# Designing a nanobody against a DUF7688 domain-containing protein

The target is a DUF7688 domain-containing protein from Bacteroidales.

Target sequence, possibly one domain of the protein: MKTEIRQNGKVILSSTDDISIPMIFKNLCGKNFSGDEYRNYLRTVCRDIGVTTGAIEYYAYNVLIEKATIPEF

Starting nanobody, numbered sequentially rather than by an antibody scheme: EVQLVESGGGLVQPGGSLTLSCAASGFTRRVLVQAWYRQAPGKKRELVAGVFGVLVKKYMDSVKGRFTISRDNAKNSVYLQMNSLRAEDTAVYYCAAARKGYGGPLERYWGQGTLVTVSS

Co-folded model of the target and the binder:
């Protein structure tokens, strides 16, 4: 099974395991933080992963599973 | 060299508790996901619990409410608190970690495992 995070038509992360990509995707667009702490966390993680604010997509087997938005930070 | 070392396994009676620990070393880039898997004799390895960051956690249905995964990001250490243990939890437990590899694919690493036996 191959899962991916894509942004702007580019594959940013991929994995063959069944948990990593969906967990990362959920957290990039999650709501567990607020204010400056959340923004700093997102800034660090997005830099490490190579994604920016805006639309982001989760694919499995080359099929779009879910779209979400990384908030501005 | 990346290494994951599990500890905390052992023999425990049904209803008992254990805490598993996983120490990670040799990572030069951020670890994105850490997880615990288990493998019972004659069965396939299965996910038990996973964590991204500190707050985003996932559990298999049969351990929800009994097991808690936690992570110390400063040490790249992950823990599994196991309560209300049952005979069916008997397995070798493996720590796993995933980080971003060059070019996008996640790189996944495994420990050698720690045995948990739940028996009267």
């Amino acid at each position: 099974m191959k899962t991916e995070i894509r942004q702007n038509g580019k594959v940013i992360l991929s994995s063959t395991d069944d948990i990593s990509i969906p967990m990362i995707f959920k957290n990039l667009c999650g709501k567990n933080f607020s204010g400056d702490e959340y923004r700093n966390y997102l800034r660090t993680v997005c830099r490490d992963i190579g994604v920016t604010t805006g639309a982001i997509e989760y694919y499995a087997y080359n099929v779009l599973i879910e779209k979400a938005t990384i908030p501005e930070f | 060299e990346v290494q994951l070392v599990e500890s905390g396994g052992g023999l425990v009676q049904p209803g008992g508790s254990l805490t598993l620990s996983c120490a990670a070393s040799g990572f030069t880039r951020r670890v994105l996901v850490q997880a615990w898997y288990r493998q019972a004799p004659g069965k396939k390895r299965e996910l038990v619990a996973g964590v991204f960051g500190v707050l985003v956690k996932k559990y298999m249905d049969s351990v929800k409410g009994r097991f808690t995964i936690s992570r110390d990001n400063a040490k790249n250490s992950v823990y599994l608190q196991m309560n209300s243990l049952r005979a069916e939890d008997t397995a070798v437990y493996y720590c796993a970690a995933a980080r971003k590899g060059y070019g996008g694919p996640l790189e996944r690493y495994w420990g050698q495992g720690t045995l948990v036996t739940v028996s009267s």

All structures and outcomes here are computed predictions of the interface and its quality, untested by experiment.

## CDR3 and the target strand

The first trial puts threonine in place of Leu106 in the binder's CDR3, and the mutation is predicted to be severely damaging. Leu106 forms a backbone-to-backbone hydrogen bond with target Ser14 and rests against Ser15 on the same strand. With threonine, which is shorter, more polar and branched close to the backbone, the binder cannot be placed reliably. The starting sequence remains the working design.

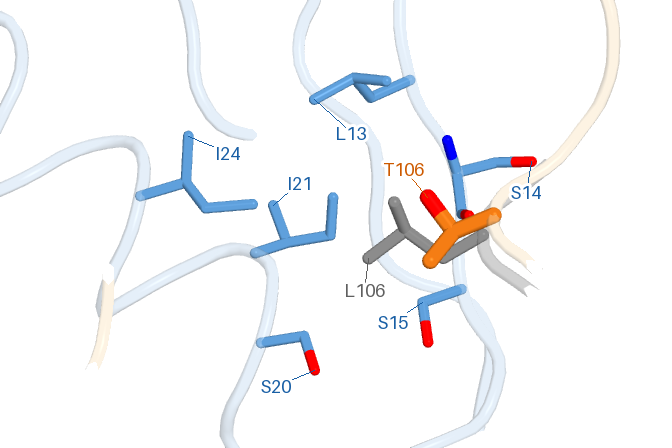
Threonine (orange) in place of Leu106 (gray), with the variant overlaid on the earlier pose and target Leu13, Ser14, Ser15, Ser20, Ile21 and Ile24 in blue. In every panel, a dashed line is a polar contact in that particular model; the text follows the consensus of the predictions, so the two can differ.

Alanine in place of Leu106 is strongly disfavored by the calculation. Again no dependable binding arrangement emerges. Alanine has neither threonine's hydroxyl nor its branching, so the likely common cause is the loss of leucine's hydrophobic bulk, which may steady the backbone against target Ser14. Leu106 stays.

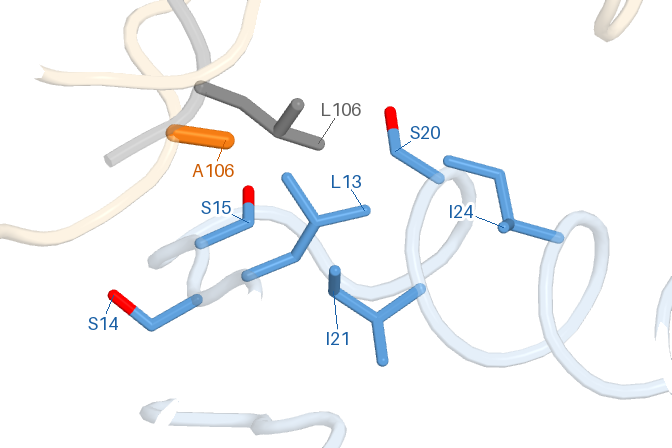
Alanine in place of Leu106, with target Leu13, Ser14, Ser15, Ser20, Ile21 and Ile24.

With glutamate in place of Pro105, the neighboring CDR3 residue, the predicted effect is positive. Both residues only graze target Ser14, so direct contacts do not explain the gain. Releasing proline's restraint on the backbone or adding a negative charge might contribute. Glu105 enters the working design.

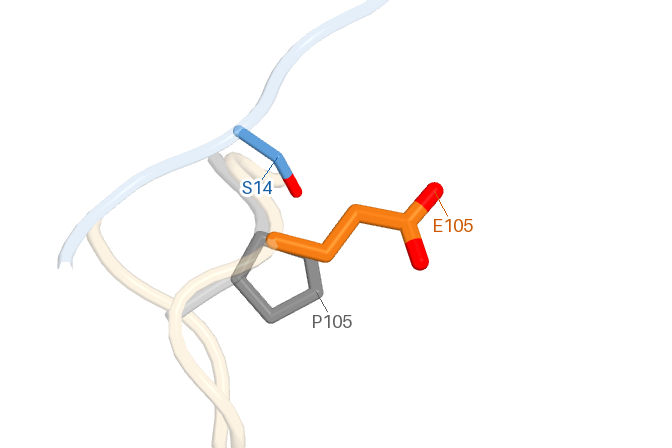
Glutamate in place of Pro105, beside target Ser14.

## CDR2 and the helical face

Proline in place of Val54, in the binder's CDR2, is computed to be favorable. Valine's backbone hydrogen bond to target Tyr41 gives way to packing of the proline against target Glu37 and Tyr41. Nearby, binder Phe52 trades its packing on target Asn27 and Val45 for Ile19 and Ser20, and gains a backbone hydrogen bond to Asn27. Proline's ring suits an aromatic neighbor, and its rigidity may help position the loop. Pro54 is carried forward.

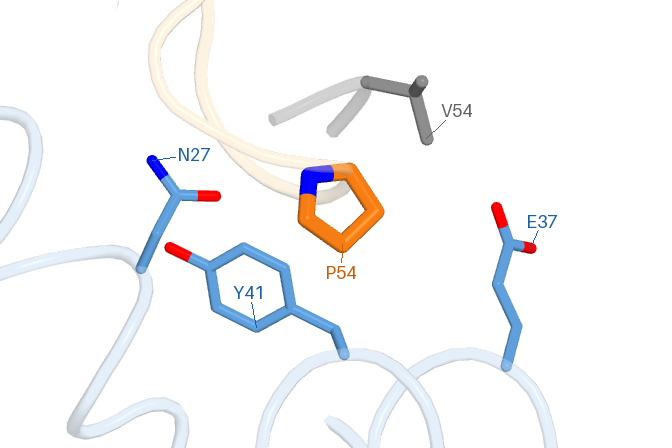
Proline in place of Val54, with target Asn27, Glu37 and Tyr41.

The next trial, asparagine in place of Lys58 in CDR2, has a negative predicted effect. Lysine lies against target Met23, whereas asparagine scarcely reaches it. Binder Phe52 also leaves target Ile19 and Ser20, while binder Tyr37 picks up Ile19. Although lysine ends in a charge, its long hydrocarbon stem is a plausible partner for methionine. The working design keeps Lys58.

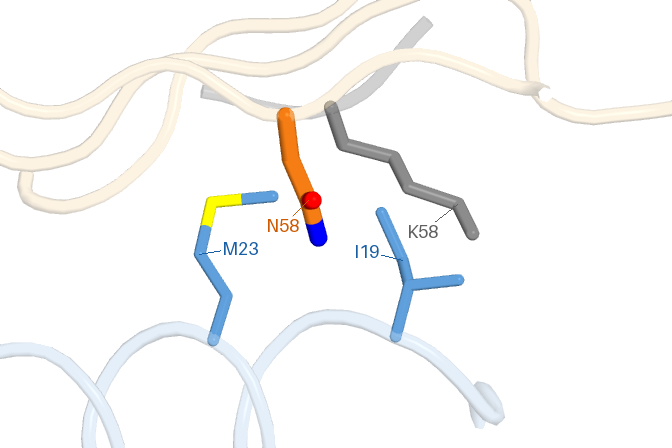
Asparagine in place of Lys58, with target Ile19 and Met23.

Leucine in place of Phe52 in CDR2 is predicted to be highly damaging. Phenylalanine covers target Ile19, Ser20 and Met23 and bonds through its backbone to Asn27. Leucine instead sits against target Ile24, Asn27 and Tyr41. The disturbance spreads: binder Leu55 loses its backbone hydrogen bond to target Asn27, and binder Val56 leaves target Met23. The broad aromatic ring appears to seat the loop in a way that leucine cannot, and Phe52 is retained.

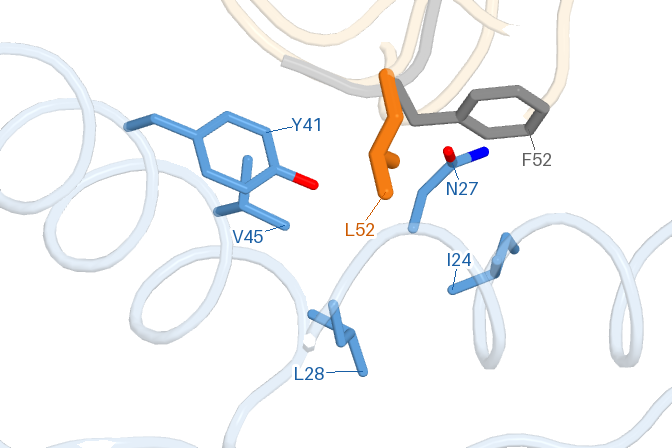
Leucine in place of Phe52, with the earlier binder overlaid on the new pose near target Ile24, Asn27, Leu28, Tyr41 and Val45.

Arginine in place of Lys57 in CDR2 is predicted to be tolerated, with essentially no change. Lysine only brushes target Met23, and arginine finds no lasting partner. Exchanging two long, positive side chains at the margin of the interface would be expected to matter little. The mutation is not adopted.

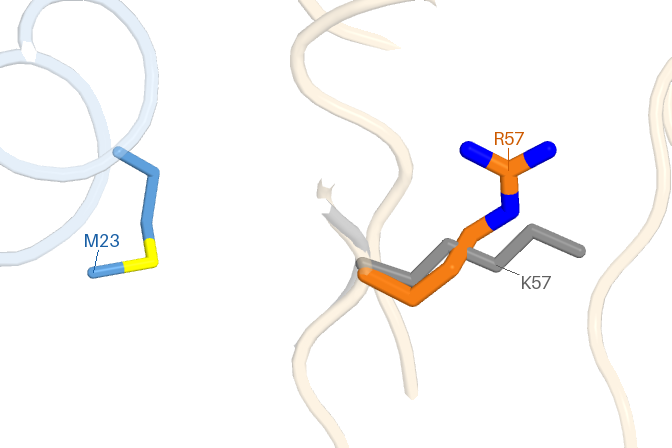
Arginine in place of Lys57, near target Met23.

## CDR1 and target Asp48

For lysine in place of Arg30, in the binder's CDR1, the predicted effect is strongly negative. In the working design at this stage, arginine leans on target Thr44, while lysine contacts target Asp48 and forms a salt bridge with it. Elsewhere, binder Leu32 loses target Ile49 and binder Phe52 loses target Ile19 and Ser20, although other contacts appear. Altered hydrophobic packing may outweigh the charge pair, but the contacts do not clearly explain so large a penalty. Arg30 stays.

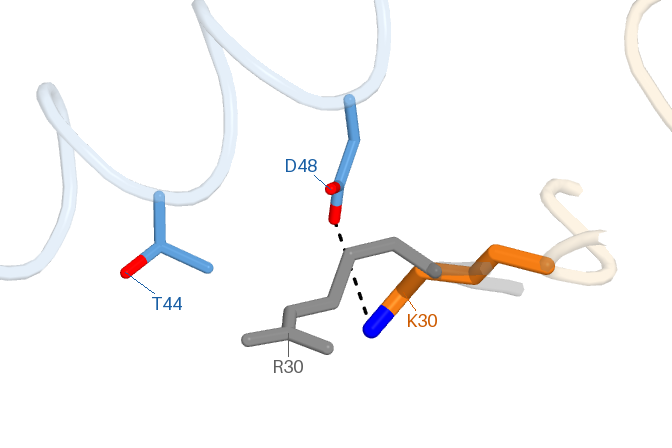
Lysine in place of Arg30, with target Thr44 and Asp48.

## CDR3 at the strand and adjoining helix

Isoleucine in place of Gly104 in CDR3 is computed to be unfavorable. The backbone hydrogen bond with target Ser14 survives, and the new side chain adds packing against target Val11 and Ile12. However, binder Leu32 gives up target Leu13 and Ile49 while gaining Ile24, and binder Phe52 loses target Ile19. Accommodating a side chain here may shift the binder enough to cost more than it adds. Gly104 is kept.

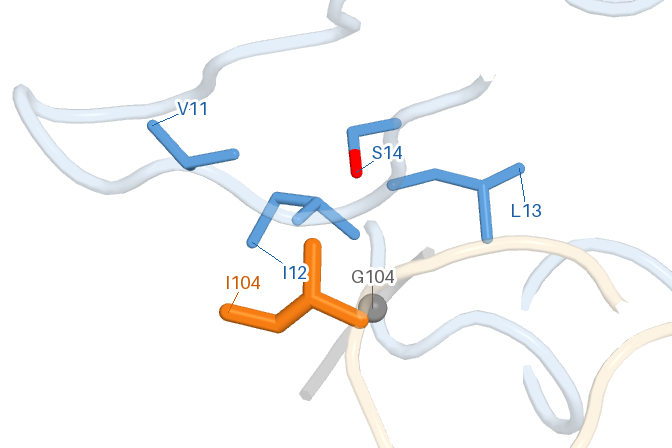
Isoleucine in place of Gly104, along target Val11, Ile12, Leu13 and Ser14.

Glutamate in place of Ala98, near the base of CDR3, is predicted to be advantageous. Alanine has no consistent contact with the target, but glutamate reaches target Ser20 and forms a hydrogen bond. Binder Arg108 gives up its own bond to that serine, and binder Leu106 stops resting on target Ser15. Glutamate's reach and charged carboxylate may make it an especially suitable partner for the serine. Glu98 joins Pro54 and Glu105 in the working design.

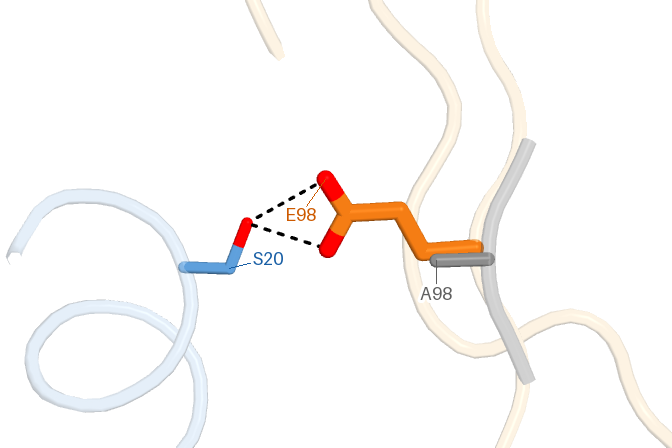
Glutamate in place of Ala98, beside target Ser20.

## CDR2 around target Met23 and Asn27

Leucine in place of Phe52, now tried with Glu98 present in the binder, is disfavored by the calculation. Packing on target Ile19, Ser20 and Met23 and the backbone bond to Asn27 are replaced by contact with Ile24 alone. Binder Val56 again loses target Met23. A penalty in both backgrounds suggests that this site selects for shape as well as hydrophobicity. Phe52 remains.

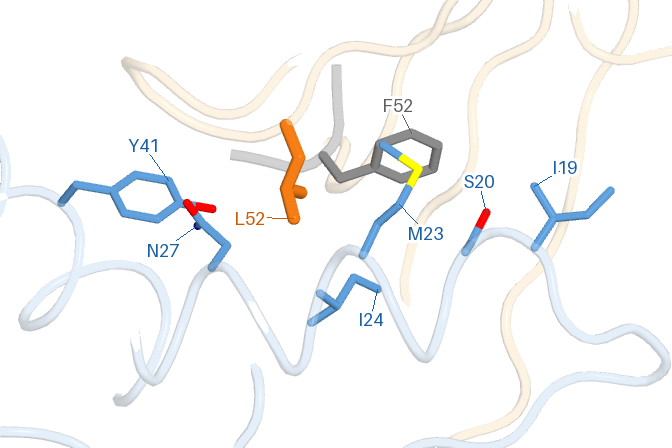
Leucine in place of Phe52, with target Ile19, Ser20, Met23, Ile24, Asn27 and Tyr41.

Asparagine in place of Lys58, repeated in this working design, is predicted to be damaging. This time asparagine keeps the contact with target Met23, so merely touching the methionine is insufficient. As before, binder Phe52 leaves target Ile19 and Ser20, and binder Tyr37 meets target Ile19. Lysine may therefore matter through how it positions the surrounding loop, and it is retained.

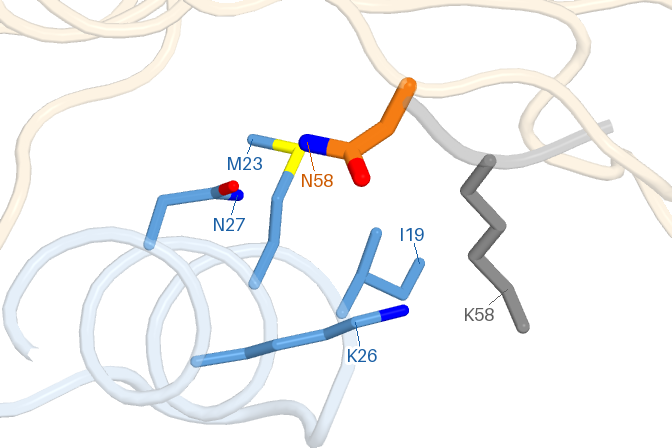
Asparagine in place of Lys58, with target Ile19, Met23, Lys26 and Asn27.

With serine in place of Gly53 in CDR2, the predicted effect is negative. Glycine makes only glancing contact with target Asn27 and Tyr41, whereas serine presses against Tyr41. Meanwhile binder Leu32 loses target Leu13 and Val45, and binder Phe52 exchanges target Ile19 for Ile24. The loop may depend on glycine's small size or backbone freedom at this point. The working design is unchanged.

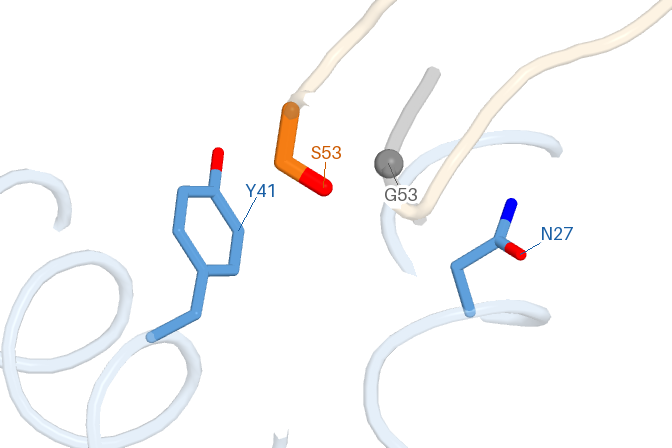
Serine in place of Gly53, with target Asn27 and Tyr41.

## CDR3 and CDR2 across the strand and helix

The calculation disfavors arginine in place of Gly104 in CDR3. Like isoleucine, arginine preserves the backbone bond with target Ser14 and adds contact with Val11 and Ile12. Binder Leu32 loses target Leu13, binder Lys100 loses its hydrogen bond to the backbone of target Ile49, and binder Glu98 comes close to the similarly charged target Asp17. Two chemically different side chains now carry a penalty, which points to bulk or lost backbone flexibility. Gly104 stays.

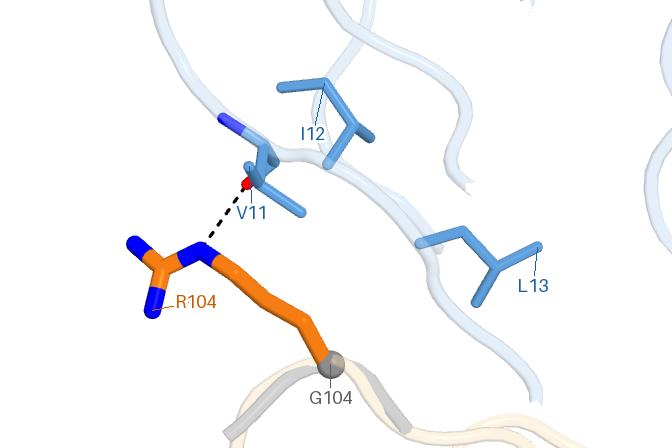
Arginine in place of Gly104, with target Val11, Ile12 and Leu13.

Aspartate in place of Lys58, a charge reversal in CDR2, is computed to be unfavorable. Packing on target Met23 is exchanged for a salt bridge with target Lys26 and a hydrogen bond to Asn27. These look attractive in isolation, but binder Phe52 again loses target Ile19 and Ser20, and binder Leu32 loses target Val45. Both short polar replacements seem unable to support the arrangement that lysine does, and Lys58 is kept.

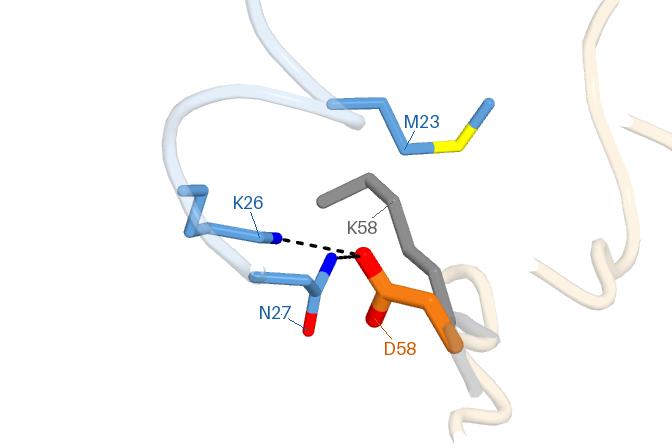
Aspartate in place of Lys58, with the earlier binder overlaid on the new pose near target Met23, Lys26 and Asn27.

Asparagine in place of Glu98 in CDR3 has a negative predicted effect. Both residues form a hydrogen bond to target Ser20, so the presence of that bond cannot account for the difference. Binder Leu32 loses target Leu13 and Val45, and binder Phe52 loses target Ile19. Perhaps the shorter, neutral side chain reaches the serine only at the expense of packing elsewhere, although this trial does not separate length from charge. Glu98 remains.

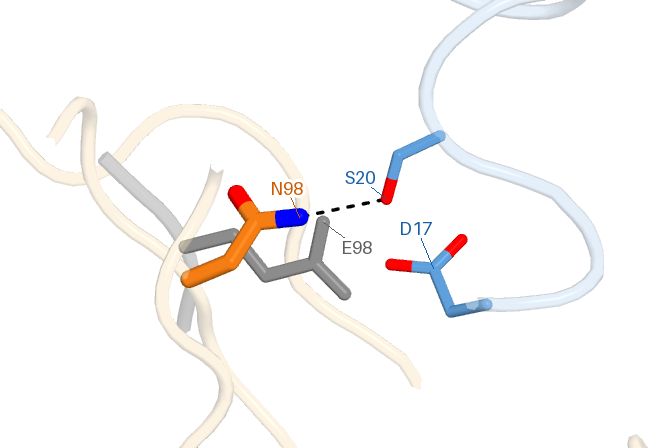
Asparagine in place of Glu98, with target Asp17 and Ser20.

Tyrosine in place of Gly104 in CDR3 is predicted to be damaging. It too lies against target Val11 and Ile12 and maintains the backbone bond with Ser14. Binder Arg30 loses the salt bridge it now makes with target Asp48, binder Lys100 loses its bond to the backbone of target Ile49, and binder Glu98 approaches target Asp17. An aromatic ring apparently disturbs the wider interface much as the other large side chains do. The working design keeps glycine.

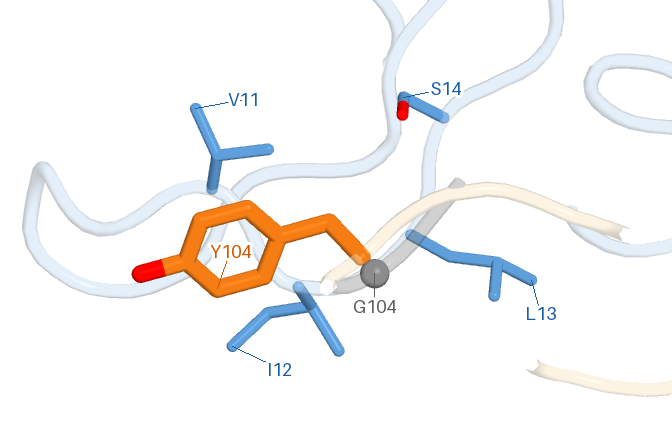
Tyrosine in place of Gly104, along target Val11, Ile12, Leu13 and Ser14.

## The CDR1 edge

Glycine in place of Arg30 in CDR1 is computed to be roughly neutral. Arginine's packing and salt bridge with target Asp48 give way to a hydrogen bond from the glycine backbone to the same residue. Binder Lys58 gains contact with target Ile19, while like charges draw close at binder Arg29 and target Arg47, and at binder Glu98 and target Asp17. The salt bridge thus seems dispensable, and the earlier penalty for lysine cannot simply reflect the loss of arginine. Arg30 is left in place.

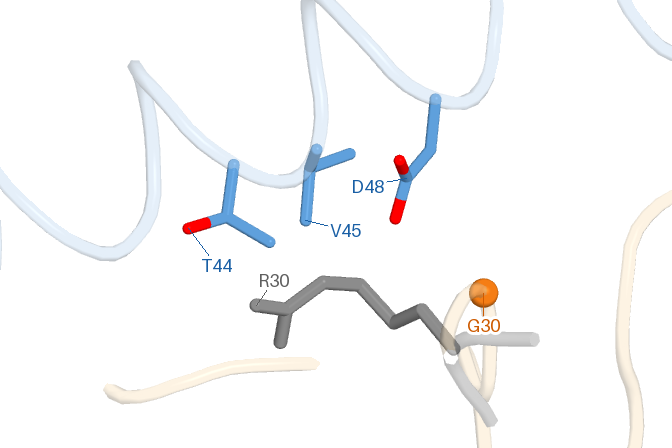
Glycine in place of Arg30, with target Thr44, Val45 and Asp48.

## The interface as a whole

The best design combines proline in place of Val54, glutamate in place of Ala98 and glutamate in place of Pro105. The calculation strongly favors it over the starting nanobody and models its interface with confidence.

Final sequence: EVQLVESGGGLVQPGGSLTLSCAASGFTRRVLVQAWYRQAPGKKRELVAGVFGPLVKKYMDSVKGRFTISRDNAKNSVYLQMNSLRAEDTAVYYCAAERKGYGGELERYWGQGTLVTVSS

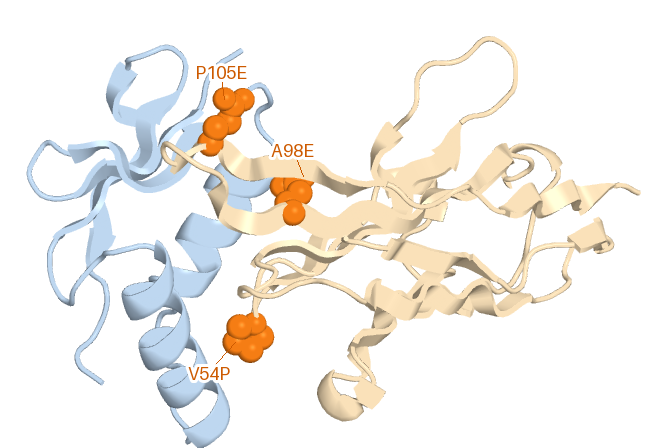
The whole final complex, with the target in pale blue, the binder in pale orange and the side chains that differ from the start as orange spheres.

On the target's helices, the predictions favor hydrophobic packing supported by backbone hydrogen bonds. The binder's aromatic Phe52 covers target Ile19, Ser20 and Met23, its Pro54 meets target Tyr41, and its long Lys58 lies against target Met23. The backbones of binder Phe52, Leu55 and Val56 all bond to target Asn27. Binder Leu32, never itself mutated, spans target Leu13, Ile24, Val45 and Ile49.

In CDR3, they favor glycine at 104 and a bulky, nonpolar leucine at 106, both pairing with the backbone of target Ser14. Glutamate is preferred at binder position 98, facing target Ser20, and also at 105, for reasons the contacts leave open. Binder Lys100 against target Leu13 and Ile49, and binder Arg108 paired with target Asp17, add contacts whose importance is untested.

The predictions argue against shrinking binder Leu106, exchanging Phe52 for leucine, shortening Lys58 or Glu98, adding side chains at Gly53 or Gly104, and placing lysine at position 30, although glycine at 30 and arginine at 57 are tolerated. Above all, they tend to disfavor a new local contact or salt bridge when it comes with displaced packing at binder Leu32 and Phe52.